The target is a DUF4296 domain-containing protein from Fodinibius, or possibly one domain of it: MKWLSLLIFLLLLSTSSCSENPSKPDQLIKEDKYIDLMVELQLVRSYGETNSLDSLTVDSLTDEIFQKYETTDSVFVQSHNYYQQFPEKQLSRIEKAIERLKMDQVSDTTKQDTTTN

The starting binder is a nanobody (VHH), numbered sequentially along its chain: QVQLQESGGGLVQAGGSLRLSCKASGISISTGINTWYRQAPGKERELVALILPSGSEHTVDSVKGRFTISRDNVQNTVYLEMNNLKPEDTAVYYCNAFNYLDNANYWGQGTQVTVSS

The two are predicted to dock like this:
């Protein structure tokens, strides 16, 4: 009788503690670096699709990106899965990535003298 | 108007070196992918080297260790340093700039590299 009540109580505690709090991975890529990785991976994807690069070339580019940022595909995927669980912040990260893709187009390479007063 | 202008090609003996330049105008090269391609007589145009905004680089196996791509964002110029040149490297070399926002490739007119034995 008492041990059955304890089992029911423990089962209820288990279901209460099953709240979906995201677990942080051991090797979380810092946010700024994560955004830079999203930018470069998206560049490679878009370029590869537009220019019909073979899969070996795309893989080599992806490996070079991860090497440059001193990380791995596995660590990136784990970090991505963690960051995606925070929708408002993830939208902000995506907006920053888009802004970095837009950075500084030179509309005219013919420099005109701007008079300084 | 976007323009890419290659220079630095010429005739060189096997084992020699050349440095190709690609001056861009009308776009900033800092936010996109820049690529060198080459086309030998009677062959299809092929990728040689690619550089990402971070400075992450890729070179194809046939030129790995001999060719290095680089970028100067201040001069808005992409370079290809070619060392230990071989007769098989004889081709017209083209620079390419890829803009993610419009999924567009921009091409130069090409510069001839001729490697004599």
């Amino acid at each position: 009788m008492k041990w059955l009540s304890l089992l029911i109580f423990l089962l209820l505690l288990s279901t209460s503690s099953c709240s979906e709090n995201p677990s942080k991975p051991d090797q979380l890529i810092k946010e700024d670096k994560y955004i830079d990785l999203m930018v470069e991976l998206q560049l490679v994807r878009s370029y590869g699709e537009t220019n019909s690069l073979d899969s070996l070339t795309v893989d080599s580019l992806t490996d070079e990106i991860f090497q440059k940022y001193e990380t791995t595909d596995s660590v990136f995927v784990q970090s991505h899965n963690y960051y995606q669980q925070f929708p408002e912040k993830q939208l902000s990260r995506i907006e920053k990535a888009i802004e970095r893709l837009k950075m500084d187009q030179v509309s005219d390479t013919t420099k005109q003298d701007t008079t300084t007063n | 108007q976007v323009q890419l202008q290659e220079s630095g090609g010429g005739l060189v003996q096997a084992g020699g070196s050349l440095r190709l330049s690609c001056k861009a105008s009308g776009i900033s090269i800092s936010t996109g992918i820049n690529t060198w391609y080459r086309q030998a007589p009677g062959k299809e145009r092929e990728l040689v080297a690619l550089i990402l905004p971070s400075g992450s680089e890729h070179t194809v196996d046939s030129v790995k260790g001999r060719f290095t791509i680089s970028r100067d964002n201040v001069q808005n110029t992409v370079y290809l340093e070619m060392n230990n040149l071989k007769p098989e490297d004889t081709a017209v070399y083209y620079c390419n700039a890829f803009n993610y926002l419009d999924n567009a490739n921009y091409w130069g007119q090409g510069t001839q590299v001729t490697v004599s034995s």

The site is largely helical. Target Leu43 and Tyr47 meet binder Ile33, and Tyr47 also hydrogen-bonds with binder Thr35 and Tyr37. The binder's CDR2 faces target Glu40, Val44, Leu61 and Ile65, its CDR3 covers Ser46 and Thr50, and its CDR1 reaches Asp104.

All structures and binding outcomes here come from computation, not from measurement. Each round edits the working design, initially the starting binder, and its edits are carried forward only if the variant ranks better.

## Round 1: Thr35 and Ser54

Thr35 to Ile in CDR1 and Ser54 to Leu in CDR2 together rank worse. Ile35 still lies against target Tyr47 but cannot hydrogen-bond to it. Leu54 trades serine's bonds to target Glu40 for contact with Asp36, Val39 and Glu40 and a backbone bond to Lys68, and the binder shifts. Losing either hydroxyl could be responsible.

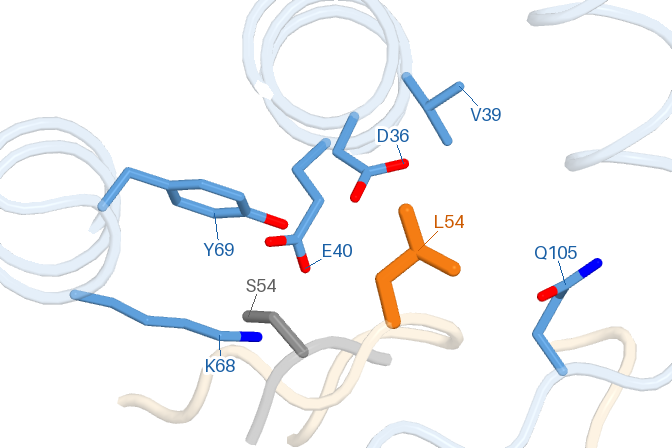
Binder Ser54 (gray) to Leu (orange), with target Asp36, Val39, Glu40, Lys68 and Tyr69 in blue. Here and below, any dashes link polar atoms that lie close in one sampled model; some don't hold up in repeat predictions, and the text doesn't count them.

## Round 2: Gly26

Gly26 to Ser in CDR1 is predicted to be harmless. Glycine grazes target Val106 and serine grazes Gln105 and Asp108, so the position seems too peripheral to matter.

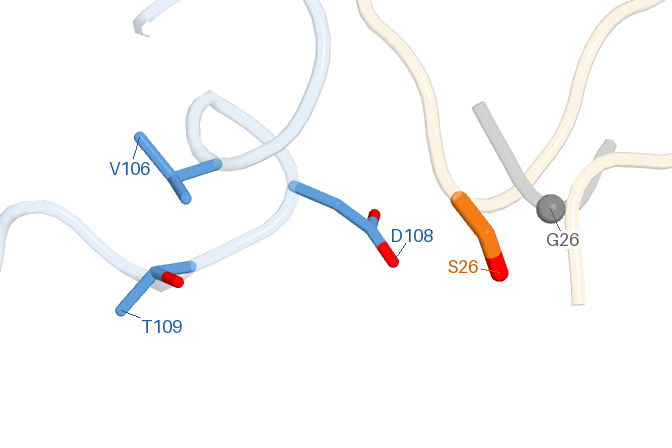
Binder Gly26 to Ser, with target Val106, Asp108 and Thr109.

## Round 3: Ser28 and Ser56

With Ser28 to Ile in CDR1 and Ser56 to Phe in CDR2, the modelled interface deteriorates. Ile28 stays against target Asp104 but loses the hydrogen bond to its backbone. Phe56 reaches target Glu64, which serine only brushed, while binder Leu50 and Ser54 lose contact with target Tyr47 and Tyr69, respectively. Neither edit can be blamed alone.

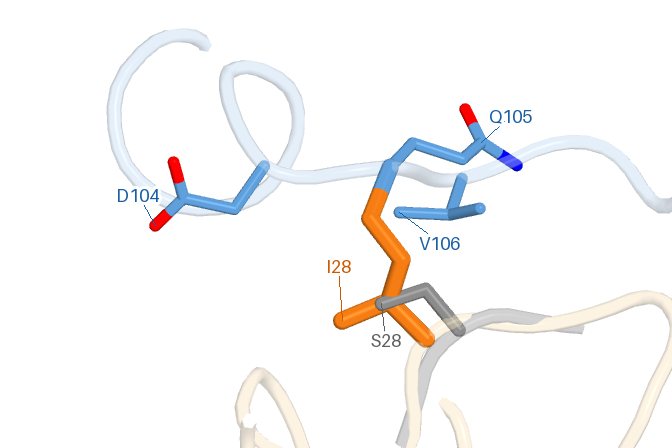
Binder Ser28 to Ile, with target Asp104, Gln105 and Val106.

## Round 4: Phe98

Phe98 to Asp in CDR3 is predicted to destabilize the complex severely. The ring covered target Ser46, Tyr47 and Thr50, whereas the variant has no reliable placement. Burying a carboxylate there without a positive partner is probably costly.

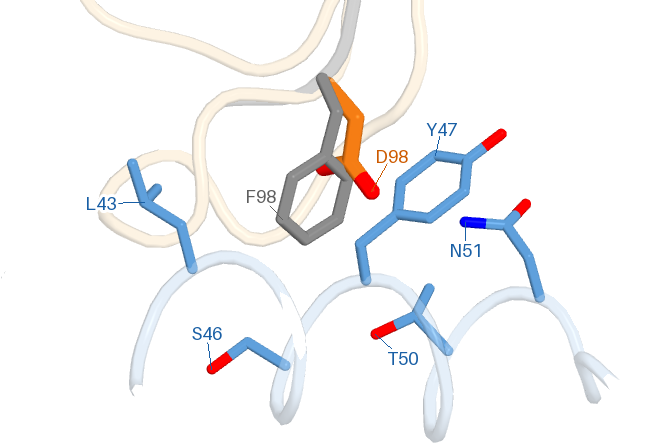
Binder Phe98 to Asp, laid onto the earlier pose, with target Ser46, Tyr47 and Thr50.

## Round 5: Gly55

Gly55 to Ala in CDR2 leaves predicted affinity about level. Both residues only skim target Lys68, so the added methyl has little to engage.

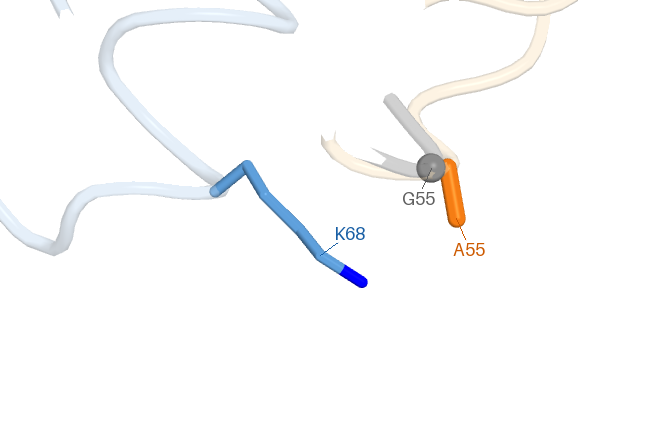
Binder Gly55 to Ala, with target Lys68.

## Round 6: Leu52

Leu52 to Phe in CDR2 lowers predicted affinity. The side chain keeps target Val44 and Ile65 but exchanges Glu40 for Leu61, and binder Ser56 and His58 gain contacts nearby. The contacts do not explain the loss, though the rigid ring may fit less comfortably.

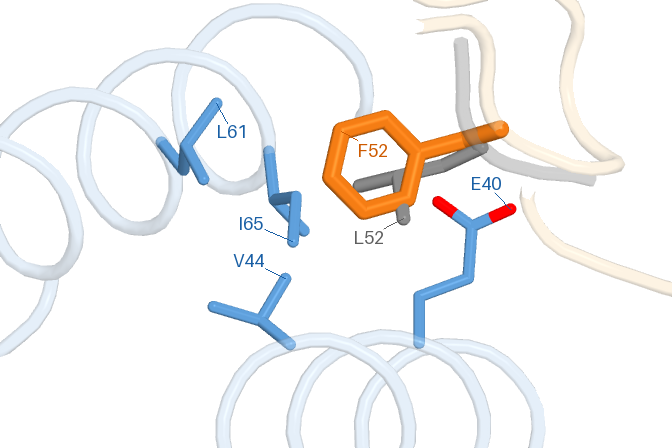
Binder Leu52 to Phe, with target Glu40, Val44, Leu61 and Ile65.

## Round 7: Phe98

Phe98 to Ser ranks about the same as the working design. Serine keeps target Tyr47 but gives up Ser46 and Thr50. Perhaps in compensation, binder Asn96 bonds to Tyr47 and binder Leu101 meets the target's own Leu101. This suggests that aspartate's trouble was its charge more than the missing ring.

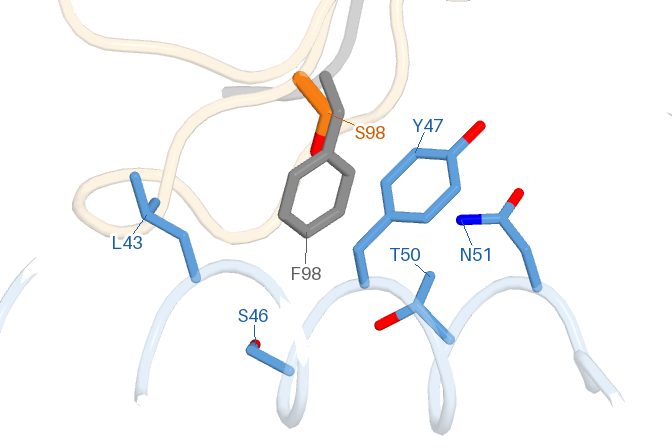
Binder Phe98 to Ser, with target Ser46, Tyr47 and Thr50.

## Round 8: Thr31 and Asn96

Predicted affinity is far lower with Thr31 to Val in CDR1 and Asn96 to Tyr in CDR3. Thr31 lightly touched target Leu43, Arg100, Leu101 and Met103, and Asn96 grazed Tyr47. The variant cannot be placed with confidence, which such faint contacts do not explain. Crowding by the new tyrosine is one untested possibility.

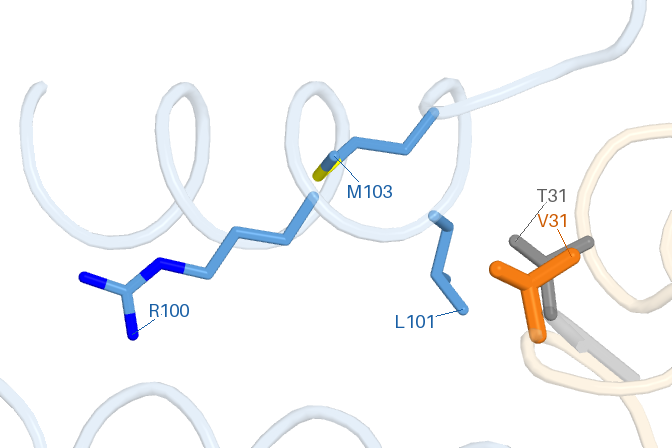
Binder Thr31 to Val, with target Arg100, Leu101 and Met103.

## Round 9: Pro53

Pro53 to Asp in CDR2 ranks far worse. Proline rested on target Leu43, and no dependable binding arrangement emerges without it. Aspartate probably suits neither that nonpolar neighbour nor the nearby target Glu40, and it may also loosen the loop.

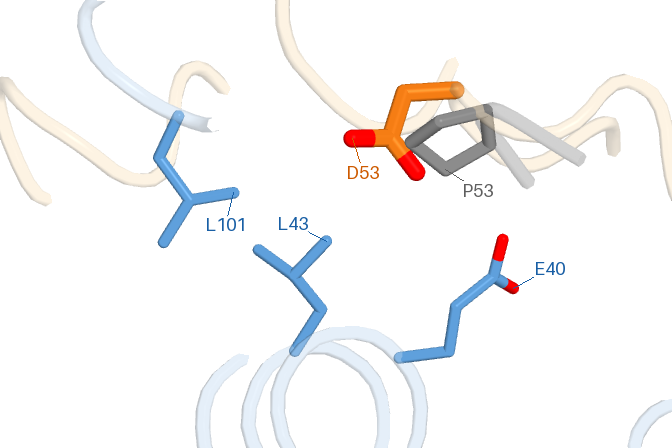
Binder Pro53 to Asp, with target Glu40, Leu43 and Leu101.

## Round 10: Ile33

Ile33 to Arg in CDR1 is predicted to be very harmful. Isoleucine sat against target Leu43 and Tyr47, while the arginine variant finds no convincing pose. A long, charged side chain is likely a poor match for this hydrophobic patch.

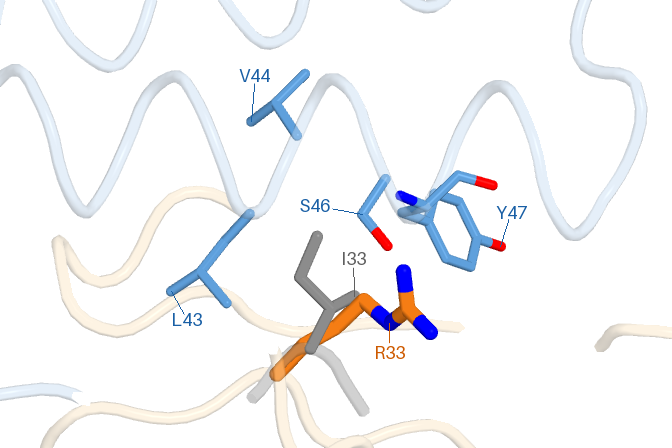
Binder Ile33 to Arg, with target Leu43, Val44, Ser46 and Tyr47.

## Round 11: Phe98 and Tyr100

Phe98 to Lys and Tyr100 to Trp, both in CDR3, are together predicted to destabilize the complex. Lys98 retains target Tyr47 and hydrogen-bonds to Thr50, but loses Ser46. Where Tyr100 touched target Gln42, Leu43, Ser46 and Leu101, tryptophan keeps only Leu101. Either that lost coverage or the new charge could account for the result.

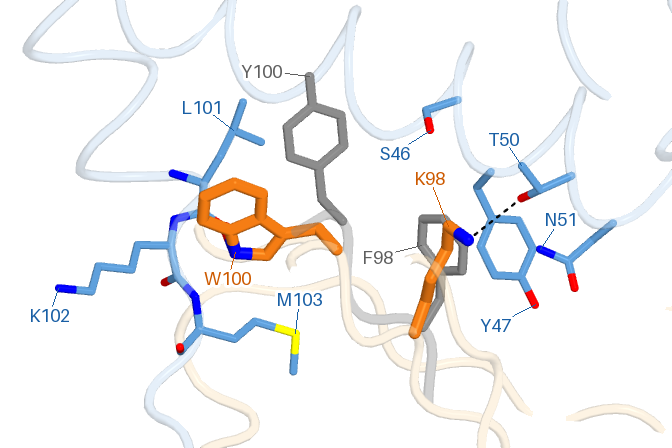
Binder Phe98 to Lys and Tyr100 to Trp, with target Ser46, Tyr47, Thr50 and Leu101.

## Round 12: Gly55

Gly55 to Lys makes no appreciable difference to the ranking. Like glycine and alanine, lysine hardly meets target Lys68, and it presumably has room to keep the two positive charges apart.

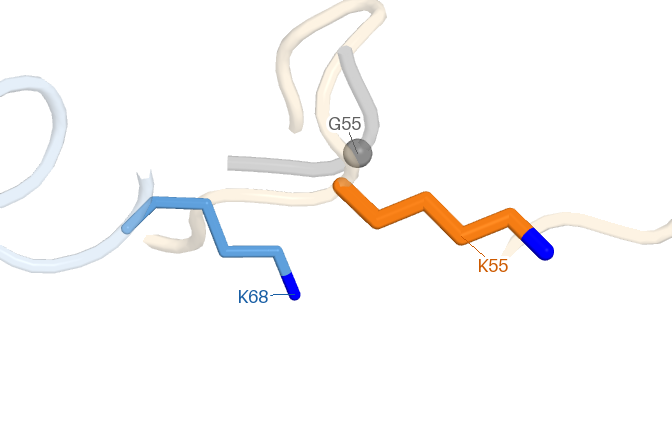
Binder Gly55 to Lys, with target Lys68.

## Round 13: Gly32

With Gly32 to Lys in CDR1, the modelled interface improves, and the variant becomes the working design. Glycine had no consistent partner, whereas lysine forms a salt bridge with target Asp108. The binder shifts: its Ser28 backbone bonds to Asp108, and its Thr31 and Thr35 settle against target Gln105 and Tyr47, respectively. The new charge pair plausibly outweighs the contacts that CDR2 loses with target Glu40, Val44 and Tyr69.

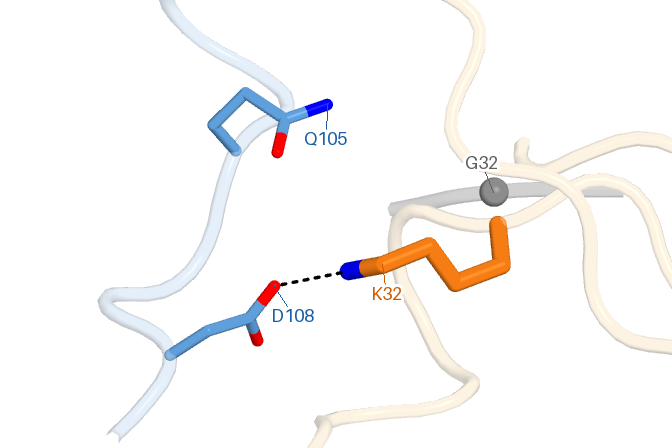
Binder Gly32 to Lys, with the old binder laid onto the new pose beside target Gln105 and Asp108.

## Round 14: Ile33

Ile33 to Val is predicted to be neutral. Valine keeps both target Leu43 and Tyr47, while gains and losses elsewhere apparently cancel. Taken with the arginine result, this suggests that nonpolar character matters more here than exact size.

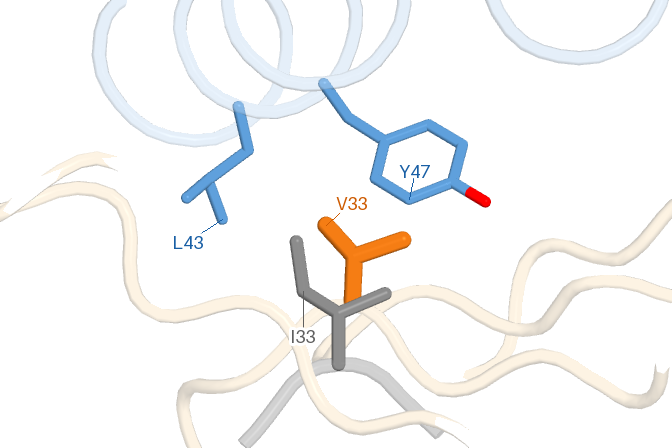
Binder Ile33 to Val, with target Leu43 and Tyr47.

## Round 15: His58 and Phe98

His58 to Phe in CDR2 and Phe98 to Tyr in CDR3 give higher predicted affinity, and both are carried forward. Phe58 gives up target Ser60 and a hydrogen bond to Glu64, but lies along Leu61, Glu64 and Ile65. Tyr98 preserves the ring's contacts with target Ser46, Tyr47 and Thr50 and adds hydrogen bonds to Thr50 and to the side chain and backbone of Ser46. Both changes make chemical sense, but their contributions cannot be separated.

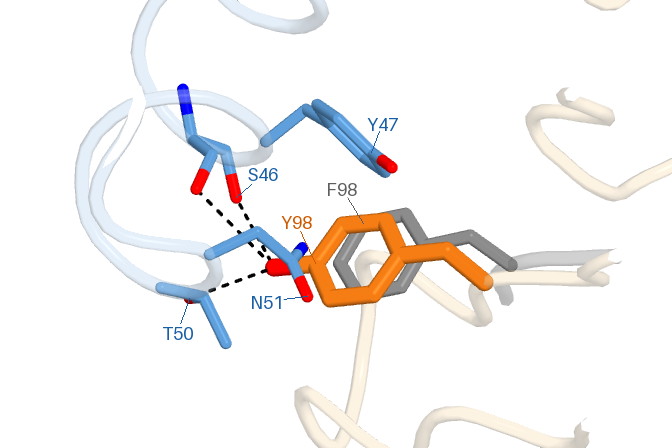
Binder Phe98 to Tyr, with target Ser46, Tyr47, Thr50 and Asn51.

## Round 16: Gly26

Gly26 to Tyr leaves the modelled interface no better or worse. Glycine has no steady partner in this pose, and even tyrosine only brushes target Lys111, again pointing to a peripheral position.

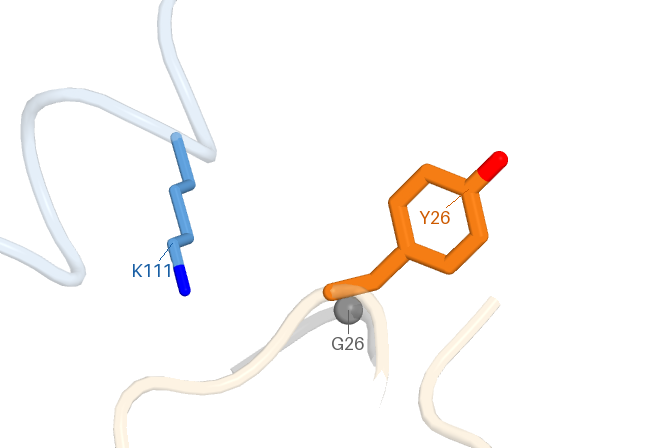
Binder Gly26 to Tyr, with target Lys111.

## Round 17: Ser56

The ranking holds steady with Ser56 to Ala. Serine now hydrogen-bonds to target Glu40 and Lys68, whereas alanine simply rests against Glu64 and Lys68. Binder Leu52 regains target Val44 and Ile65, while binder Lys64 loses a salt bridge with target Glu64. The hydroxyl appears dispensable.

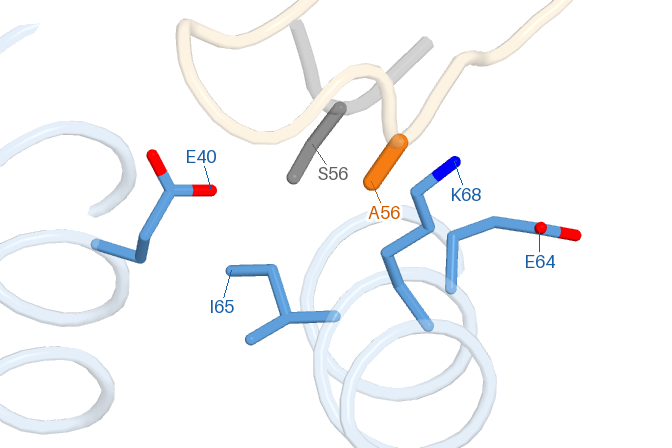
Binder Ser56 to Ala, with target Glu40, Glu64, Ile65 and Lys68.

## Round 18: Ser56

Ser56 to Phe is predicted to stabilize the complex and joins the working design. The ring replaces serine's hydrogen bonds with contact across target Glu64, Ile65 and Lys68, probably covering nonpolar surface that alanine is too small to reach. In round 3 the same edit reached only Glu64 and the variant ranked worse. Either the accompanying Ser28 to Ile or the earlier sequence and pose could explain the difference.

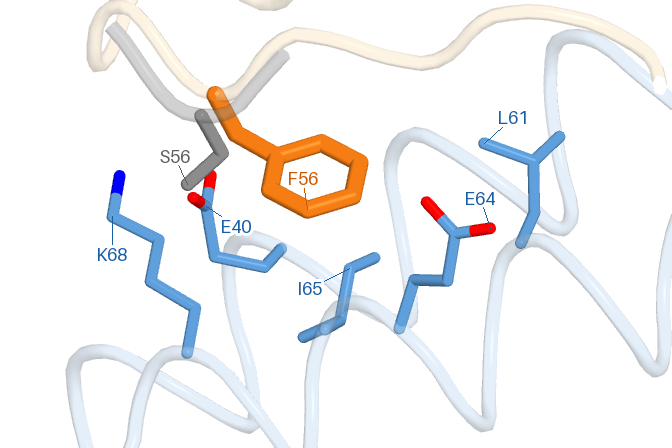
Binder Ser56 to Phe, with target Glu40, Glu64, Ile65 and Lys68.

## Round 19: Ser28 and Phe58

Ser28 to Thr combined with Phe58 to Asp is predicted to be harmful. Thr28 still hydrogen-bonds to target Asp108, though no longer through its own backbone. Phe58 spanned target Thr57, Ser60, Leu61 and Glu64, while aspartate keeps only the last two and brings its negative charge close to Glu64. Binder Thr31 also loses target Gln105, and binder Leu50 loses Leu61. Repulsion is a plausible cause, but neither edit is isolated.

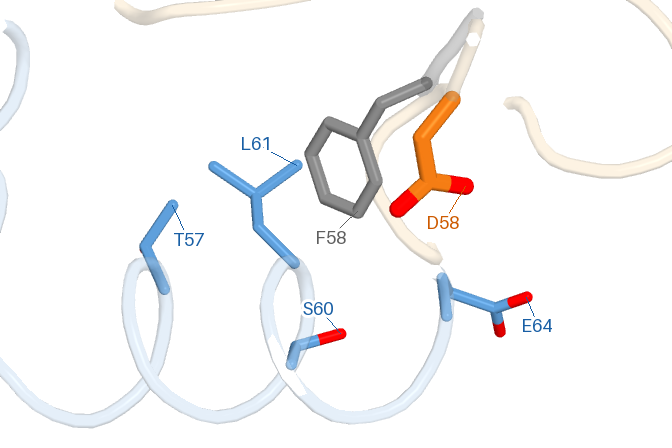
Binder Phe58 to Asp, with target Thr57, Ser60, Leu61 and Glu64.

## The final design

The best design overall comes from round 18 and carries Gly32 to Lys, Ser56 to Phe, His58 to Phe and Phe98 to Tyr. It ranks far better than the start, and its interface is predicted with confidence.

Its sequence is: QVQLQESGGGLVQAGGSLRLSCKASGISISTKINTWYRQAPGKERELVALILPSGFEFTVDSVKGRFTISRDNVQNTVYLEMNNLKPEDTAVYYCNAYNYLDNANYWGQGTQVTVSS

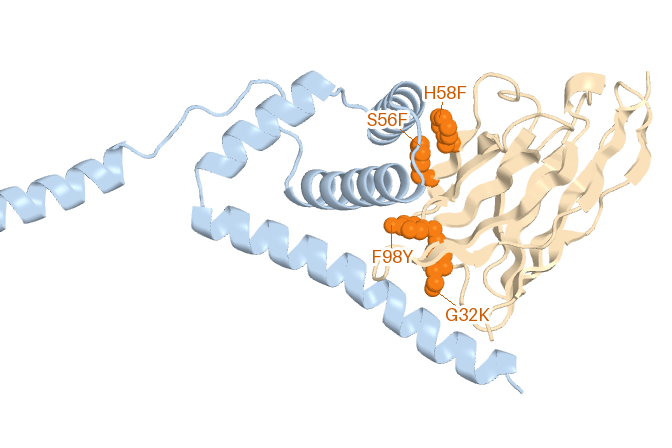
The final complex, with the target pale blue, the binder pale orange and the side chains that differ from the start as orange spheres.

## What the target wants from a binder

The predictions favor nonpolar cover over target Leu43 and Tyr47, with Ile or Val at binder position 33 and Pro at 53. They favor Lys at binder position 32 to pair with target Asp108, and Phe at 56 against target Glu64, Ile65 and Lys68. Phe at 58, over target Leu61, and Tyr at 98, bonded to target Ser46 and Thr50, are favored as a pair. Binder Ser28, Thr35, Ser54 and Tyr100 seem worth keeping, although each was changed only alongside another residue. Binder positions 26 and 55 tolerate every substitution tried.

The predictions argue most strongly against charge in the central patch of the interface: Arg at binder position 33 and Asp at 53 or 98. They also disfavor Val31 combined with Tyr96, Phe in place of Leu52 and, less certainly, Asp at binder position 58 beside target Glu64.